Student: What is the target, and where does the antibody sit?

Tutor: It is a bacterial anti-anti-sigma factor, and the site is a mostly helical surface mixing acidic and hydrophobic side chains. Structures and outcomes here are all computed predictions, with no binding measured.

Student: The target sequence is MSEVFKVTSRQAGKFIVIAVEGYINNLAGEKVLDEFNRRTAEGYRHFVLNLEKTQLVNSIGVSILIEMIEKTQEFNGSLAFCSLLPIIAKTFKIMGLTQYARVYETEAEAIAG

The starting antibody Fv is VH: QVQLKESGPGLVAPSQSLSITCTVSGFSLTDHSVHWVRQPPGKGLEWLGVIWSSGRTNYNSALMSRLSINRDNSKSQVFLKLNSLQTDDTAIYYCARRGGRKGLAFYYWGQGTLVTVSA VL: DIQMTQSPASLSASVGETVTITCRASENIGILLAWYQHKQGKSPQLLVYNAFNLAEGVPSRFSGSGSGTQFSLKINSLQPEDFGSYYCQHRSKNSTTFGGGTKLEIK

Tutor: Numbering runs sequentially along each chain. I label antibody residues heavy or light, and call the best design so far the template.

Student: What happens with heavy R101→G + light L32→F?

Tutor: The modelled interface improves, and this becomes the template. Heavy 101 trades salt bridges to target E30 and E67 for a backbone hydrogen bond to E67, which heavy R98 now also pairs with. The larger light F32 keeps target G96 and Y100 and adds I66 and L97. Fuller hydrophobic packing may help, but neither swap is isolated.

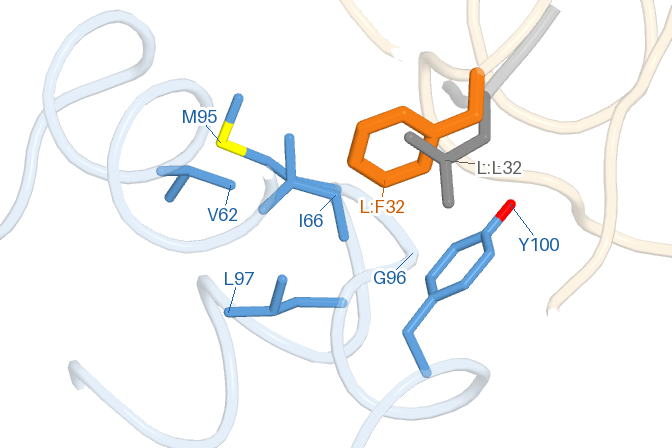
Light L32→F near target I66, G96, L97 and Y100, with the old side chain gray, the new orange and the target blue. In every panel, a dashed line is a polar contact in that particular model; some don't hold up in repeat predictions, and the text doesn't count them.

Student: And heavy G101→A + light I31→L + light N50→G + light H90→F?

Tutor: The modelled interface deteriorates sharply, leaving no reliable placement. In the template, light I31 rests on target M95 and light N50 hydrogen-bonds to target S63. Glycine cannot supply that side-chain bond, though any of the swaps could be responsible.

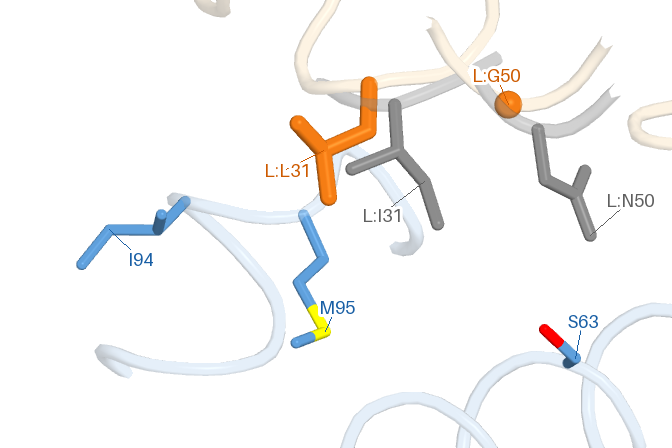
Light I31→L + light N50→G near target S63, I94 and M95.

Student: What about heavy R98→H + light S92→F?

Tutor: It is a much poorer predicted binder. Heavy H98 hydrogen-bonds to target E70 and E74, replacing the salt bridges to E67 and E70. Histidine is shorter and usually neutral, so probably suits these acids less well. Light F92 gains packing against target Q99.

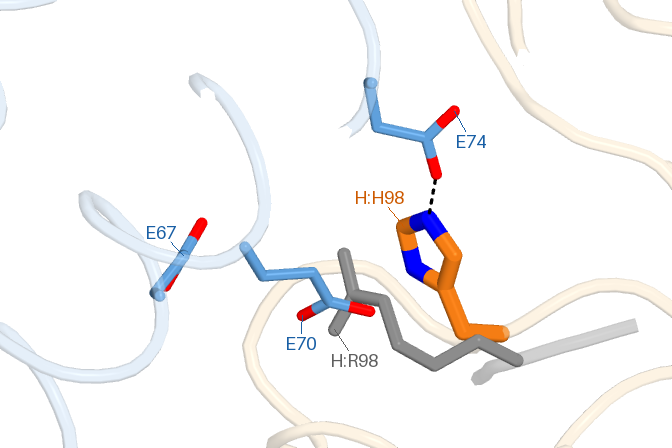
Heavy R98→H near target E67, E70 and E74.

Student: How does heavy S53→T + light K93→R fare?

Tutor: It comes out behind in the prediction. Heavy T53 keeps only part of serine's hydrogen bonding to target E74, and light 93 leaves target Q73 for Y100. Heavy R98 also loses its bridge to target E67.

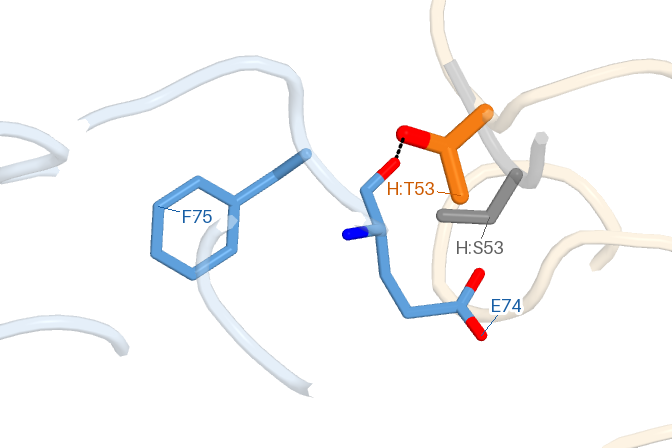
Heavy S53→T near target E74 and F75.

Student: Take heavy R56→S + heavy L104→Y + light N28→E + light G30→L.

Tutor: The modelled interface deteriorates badly, and the antibody shifts. Heavy 104 leaves target I66 and Y100 for the charged stretch of E70, K71 and E74, perhaps because tyrosine fits leucine's niche poorly. Heavy 56 loses its hydrogen bonds to target Q73 and N76, and light 28 its bond to target Q99.

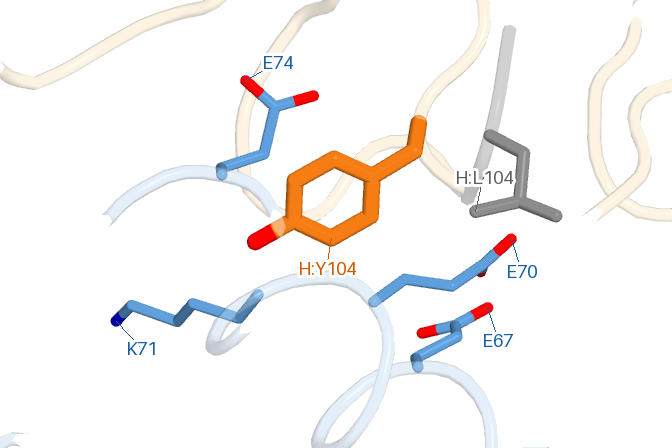
Heavy L104→Y near target E67, E70, K71 and E74, with the old binder laid onto the new pose.

Student: And heavy L104→I + light I29→R + light G30→S + light R91→Y?

Tutor: This falls far behind in the prediction, with no trustworthy pose. Light R91 pairs with target E70 in the template, and tyrosine lacks the charge to do so. That is one plausible cause, alongside the reshaped side chain at heavy 104.

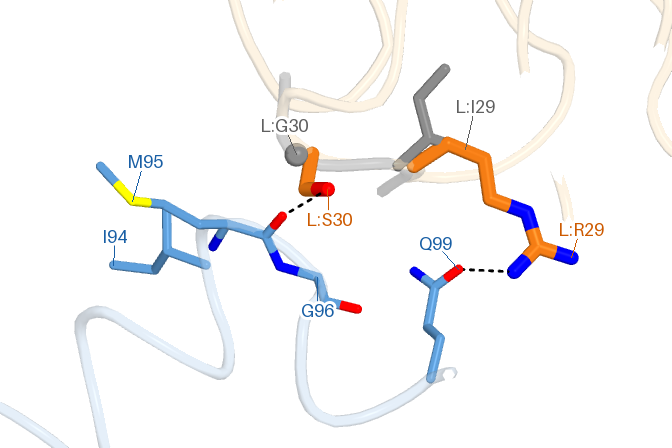
Light G30→S + light I29→R near target I94, M95, G96 and Q99.

Student: What of heavy S33→R + heavy R98→K + light I31→F + light F32→L?

Tutor: It is a far poorer predicted binder, and its placement is uncertain. Lysine keeps the charge at heavy 98, but arginine may crowd the spot where heavy S33 hydrogen-bonds to target E74. The light swaps also alter the packing around target M95, so the cause stays open.

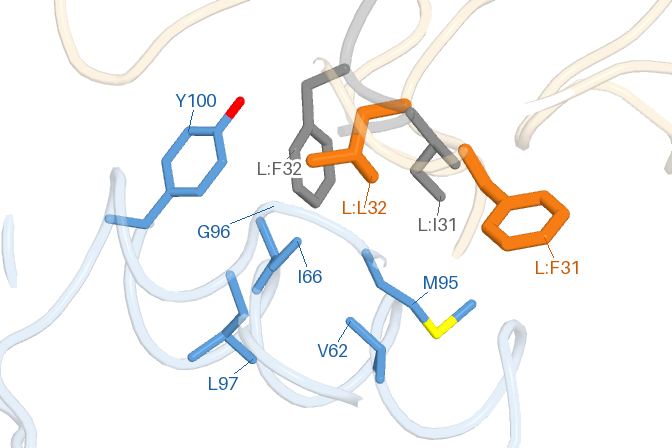
Light F32→L + light I31→F near target I66, M95, G96 and Y100.

Student: How about heavy R98→Q + light I29→G?

Tutor: The modelled interface deteriorates severely, and no dependable pose emerges. Glutamine removes the charge facing target E67 and E70. Light I29 only grazes the target, but glycine there could loosen its loop.

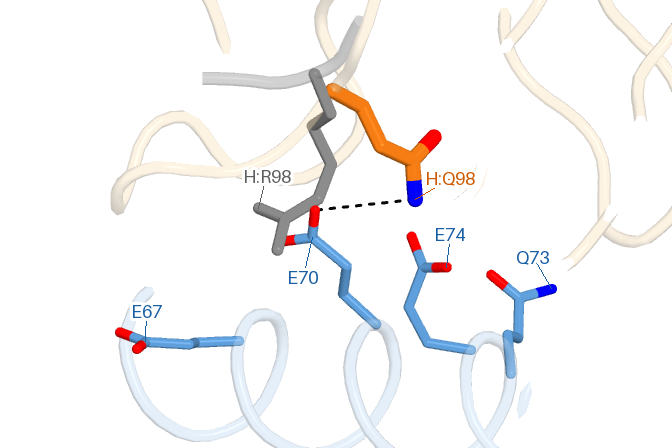
Heavy R98→Q near target E67, E70, Q73 and E74.

Student: And light I29→Q + light F32→V?

Tutor: That comes out far behind in the prediction. Light V32 keeps only target Y100 from phenylalanine's patch, suggesting valine is too short. Light Q29 remains marginal, while heavy S53 and S54 lose hydrogen bonds to target E74.

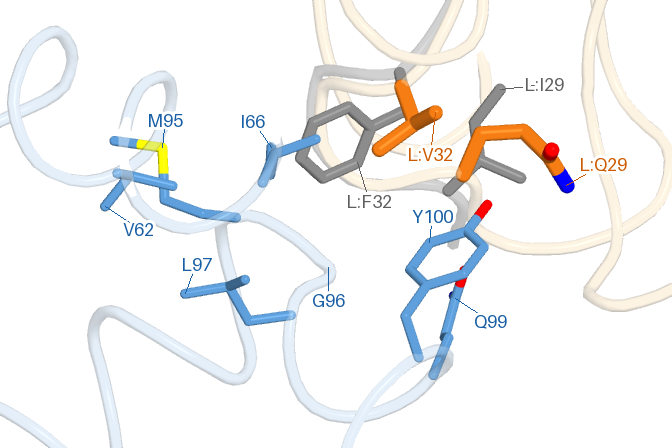
Light F32→V + light I29→Q near target I66, M95, Q99 and Y100.

Student: What does heavy S53→G + heavy S54→G + heavy G100→E + heavy K102→L do?

Tutor: It gives a better predicted binder, our new template. The glycines hold target E74 through their backbones, so the serine hydroxyls appear dispensable. Heavy E100 and L102 merely brush target E67. Elsewhere, heavy W52 gains packing on target E70, and light K93 bonds to the backbone of target Y100. No single swap can take the credit.

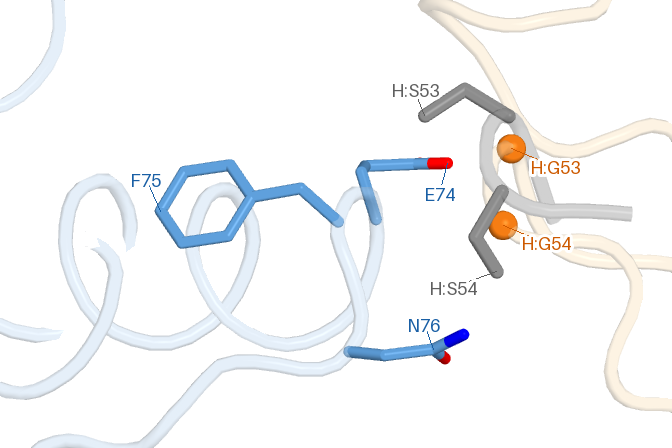
Heavy S53→G + heavy S54→G near target E74, F75 and N76.

Student: What about heavy R98→Q + light F32→L?

Tutor: The modelled interface deteriorates greatly. Heavy Q98 has no lasting contact where arginine bridged target E67 and E70. Light L32 keeps target I66 and Y100 but loses G96 and L97. The missing charge is the likelier cause, since each variant replacing this arginine has fallen far behind.

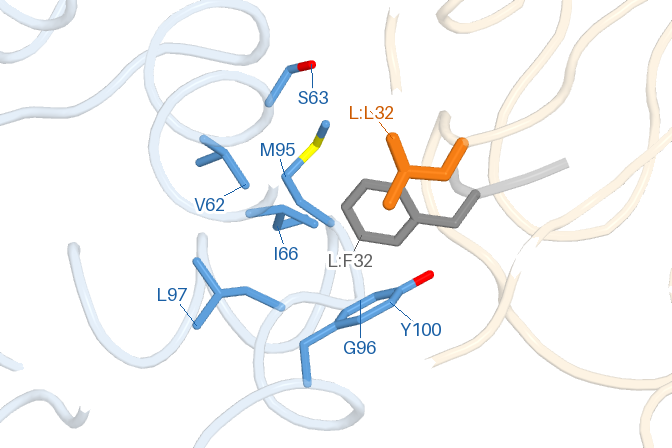
Light F32→L near target I66, G96, L97 and Y100.

Student: And light G30→E + light I31→Y + light F32→I + light R91→Q?

Tutor: It is a much poorer predicted binder, without a credible pose. The swaps remove light R91's charge opposite target E70 and remodel the loop lying against target M95 and G96. Either could matter.

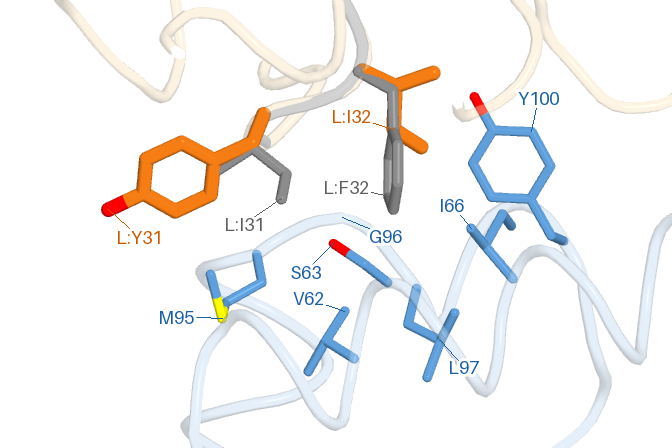
Light F32→I + light I31→Y near target I66, M95 and Y100, with the variant laid onto the earlier design's pose.

Student: Consider heavy S33→Y + heavy G53→F + heavy E100→Q + heavy G101→A.

Tutor: It lands far behind in the prediction and cannot be placed reliably. Heavy S33 and G53 hydrogen-bond to target E74 at close range, so aromatic rings may not fit. Alanine could also disturb heavy 101's backbone bond to target E67.

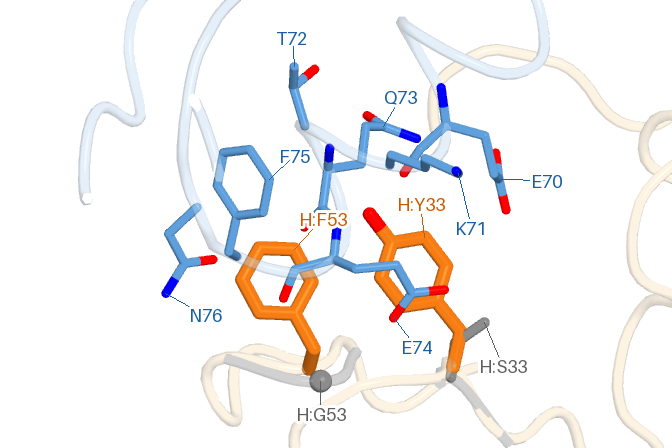
Heavy S33→Y + heavy G53→F near target Q73, E74 and F75, with the variant laid onto the earlier design's pose.

Student: How does heavy G99→K + heavy L102→K + light F32→L + light F52→A fare?

Tutor: The modelled interface is essentially unchanged, so the template stays. The lysines only skim target E67, and light 52 loses a faint touch on target S59. Light L32 still covers target I66, G96 and Y100. Leucine is tolerated here, which strengthens the suspicion that heavy R98→Q drove the earlier decline.

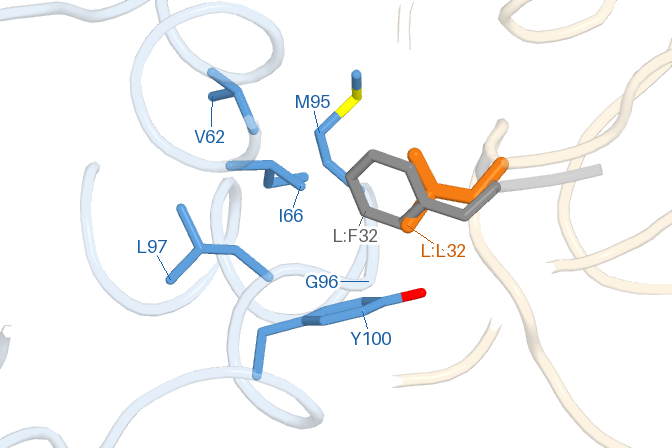
Light F32→L near target I66, G96, L97 and Y100.

Student: And light F32→I + light F52→I?

Tutor: It comes out ahead in the prediction and becomes the template. Light I32 keeps target I66 and Y100 while releasing G96 and L97, and light I52 makes no stable contact. Heavy G53 and R56 gain hydrogen bonds to target E74 and Q73 respectively, but light I31 stops packing on target M95. These contacts do not clearly explain the gain.

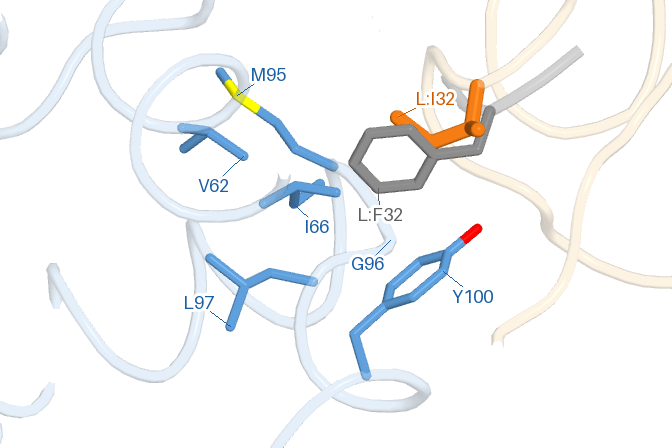
Light F32→I near target I66, G96, L97 and Y100.

Student: What about heavy G101→H + light I31→M?

Tutor: It is a poorer predicted binder. Heavy H101 adds side-chain hydrogen bonds to target E30 and E67, and light M31 packs on target M95. Yet the bonds just gained by heavy G53 and R56 disappear, so local gains may cost fit elsewhere.

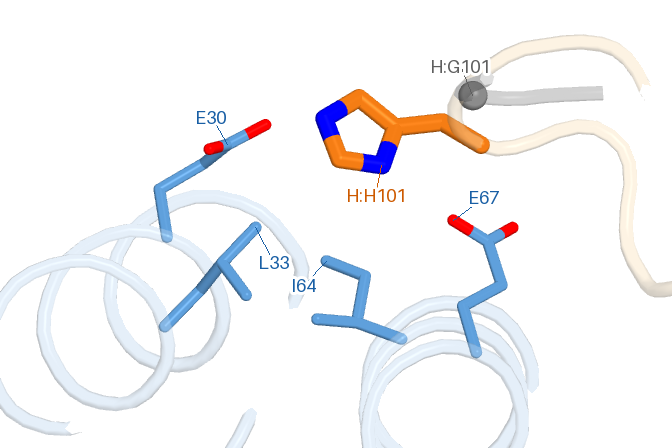
Heavy G101→H near target E30, L33, I64 and E67.

Student: Which design is best overall?

Tutor: The template carrying heavy S53→G + S54→G + G100→E + R101→G + K102→L and light L32→I + F52→I. It is a far better predicted binder than the start, with a confidently modelled interface.

Its sequence is VH: QVQLKESGPGLVAPSQSLSITCTVSGFSLTDHSVHWVRQPPGKGLEWLGVIWGGGRTNYNSALMSRLSINRDNSKSQVFLKLNSLQTDDTAIYYCARRGEGLGLAFYYWGQGTLVTVSA VL: DIQMTQSPASLSASVGETVTITCRASENIGIILAWYQHKQGKSPQLLVYNAINLAEGVPSRFSGSGSGTQFSLKINSLQPEDFGSYYCQHRSKNSTTFGGGTKLEIK

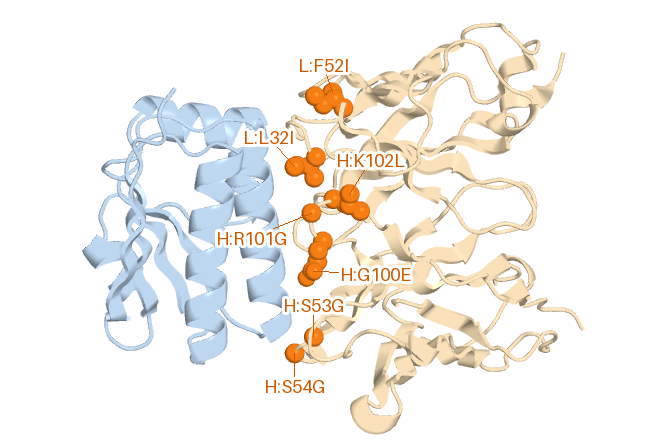
The final complex, with the target pale blue, the binder pale orange and side chains that differ from the start as orange spheres.

Student: So what does this target want?

Tutor: The predictions favor arginines at heavy 98 and light 91, facing target E67 and E70. Target I66 and Y100 take hydrophobic packing from leucine at heavy 104 and isoleucine at light 32, where phenylalanine or leucine also serves. Small residues suit close hydrogen bonding: heavy S33, G53 and G54 at target E74, and heavy G101 at target E67. Around these, heavy W52 packs along the target's helix, heavy E100 pairs with target K71, and light N50 bonds to target S63.

Because the swaps came in groups, the cautions are inferences. The predictions argue against replacing either arginine, putting bulk beside target E74, shrinking light 32 to valine, or assuming that extra contacts alone make a better design.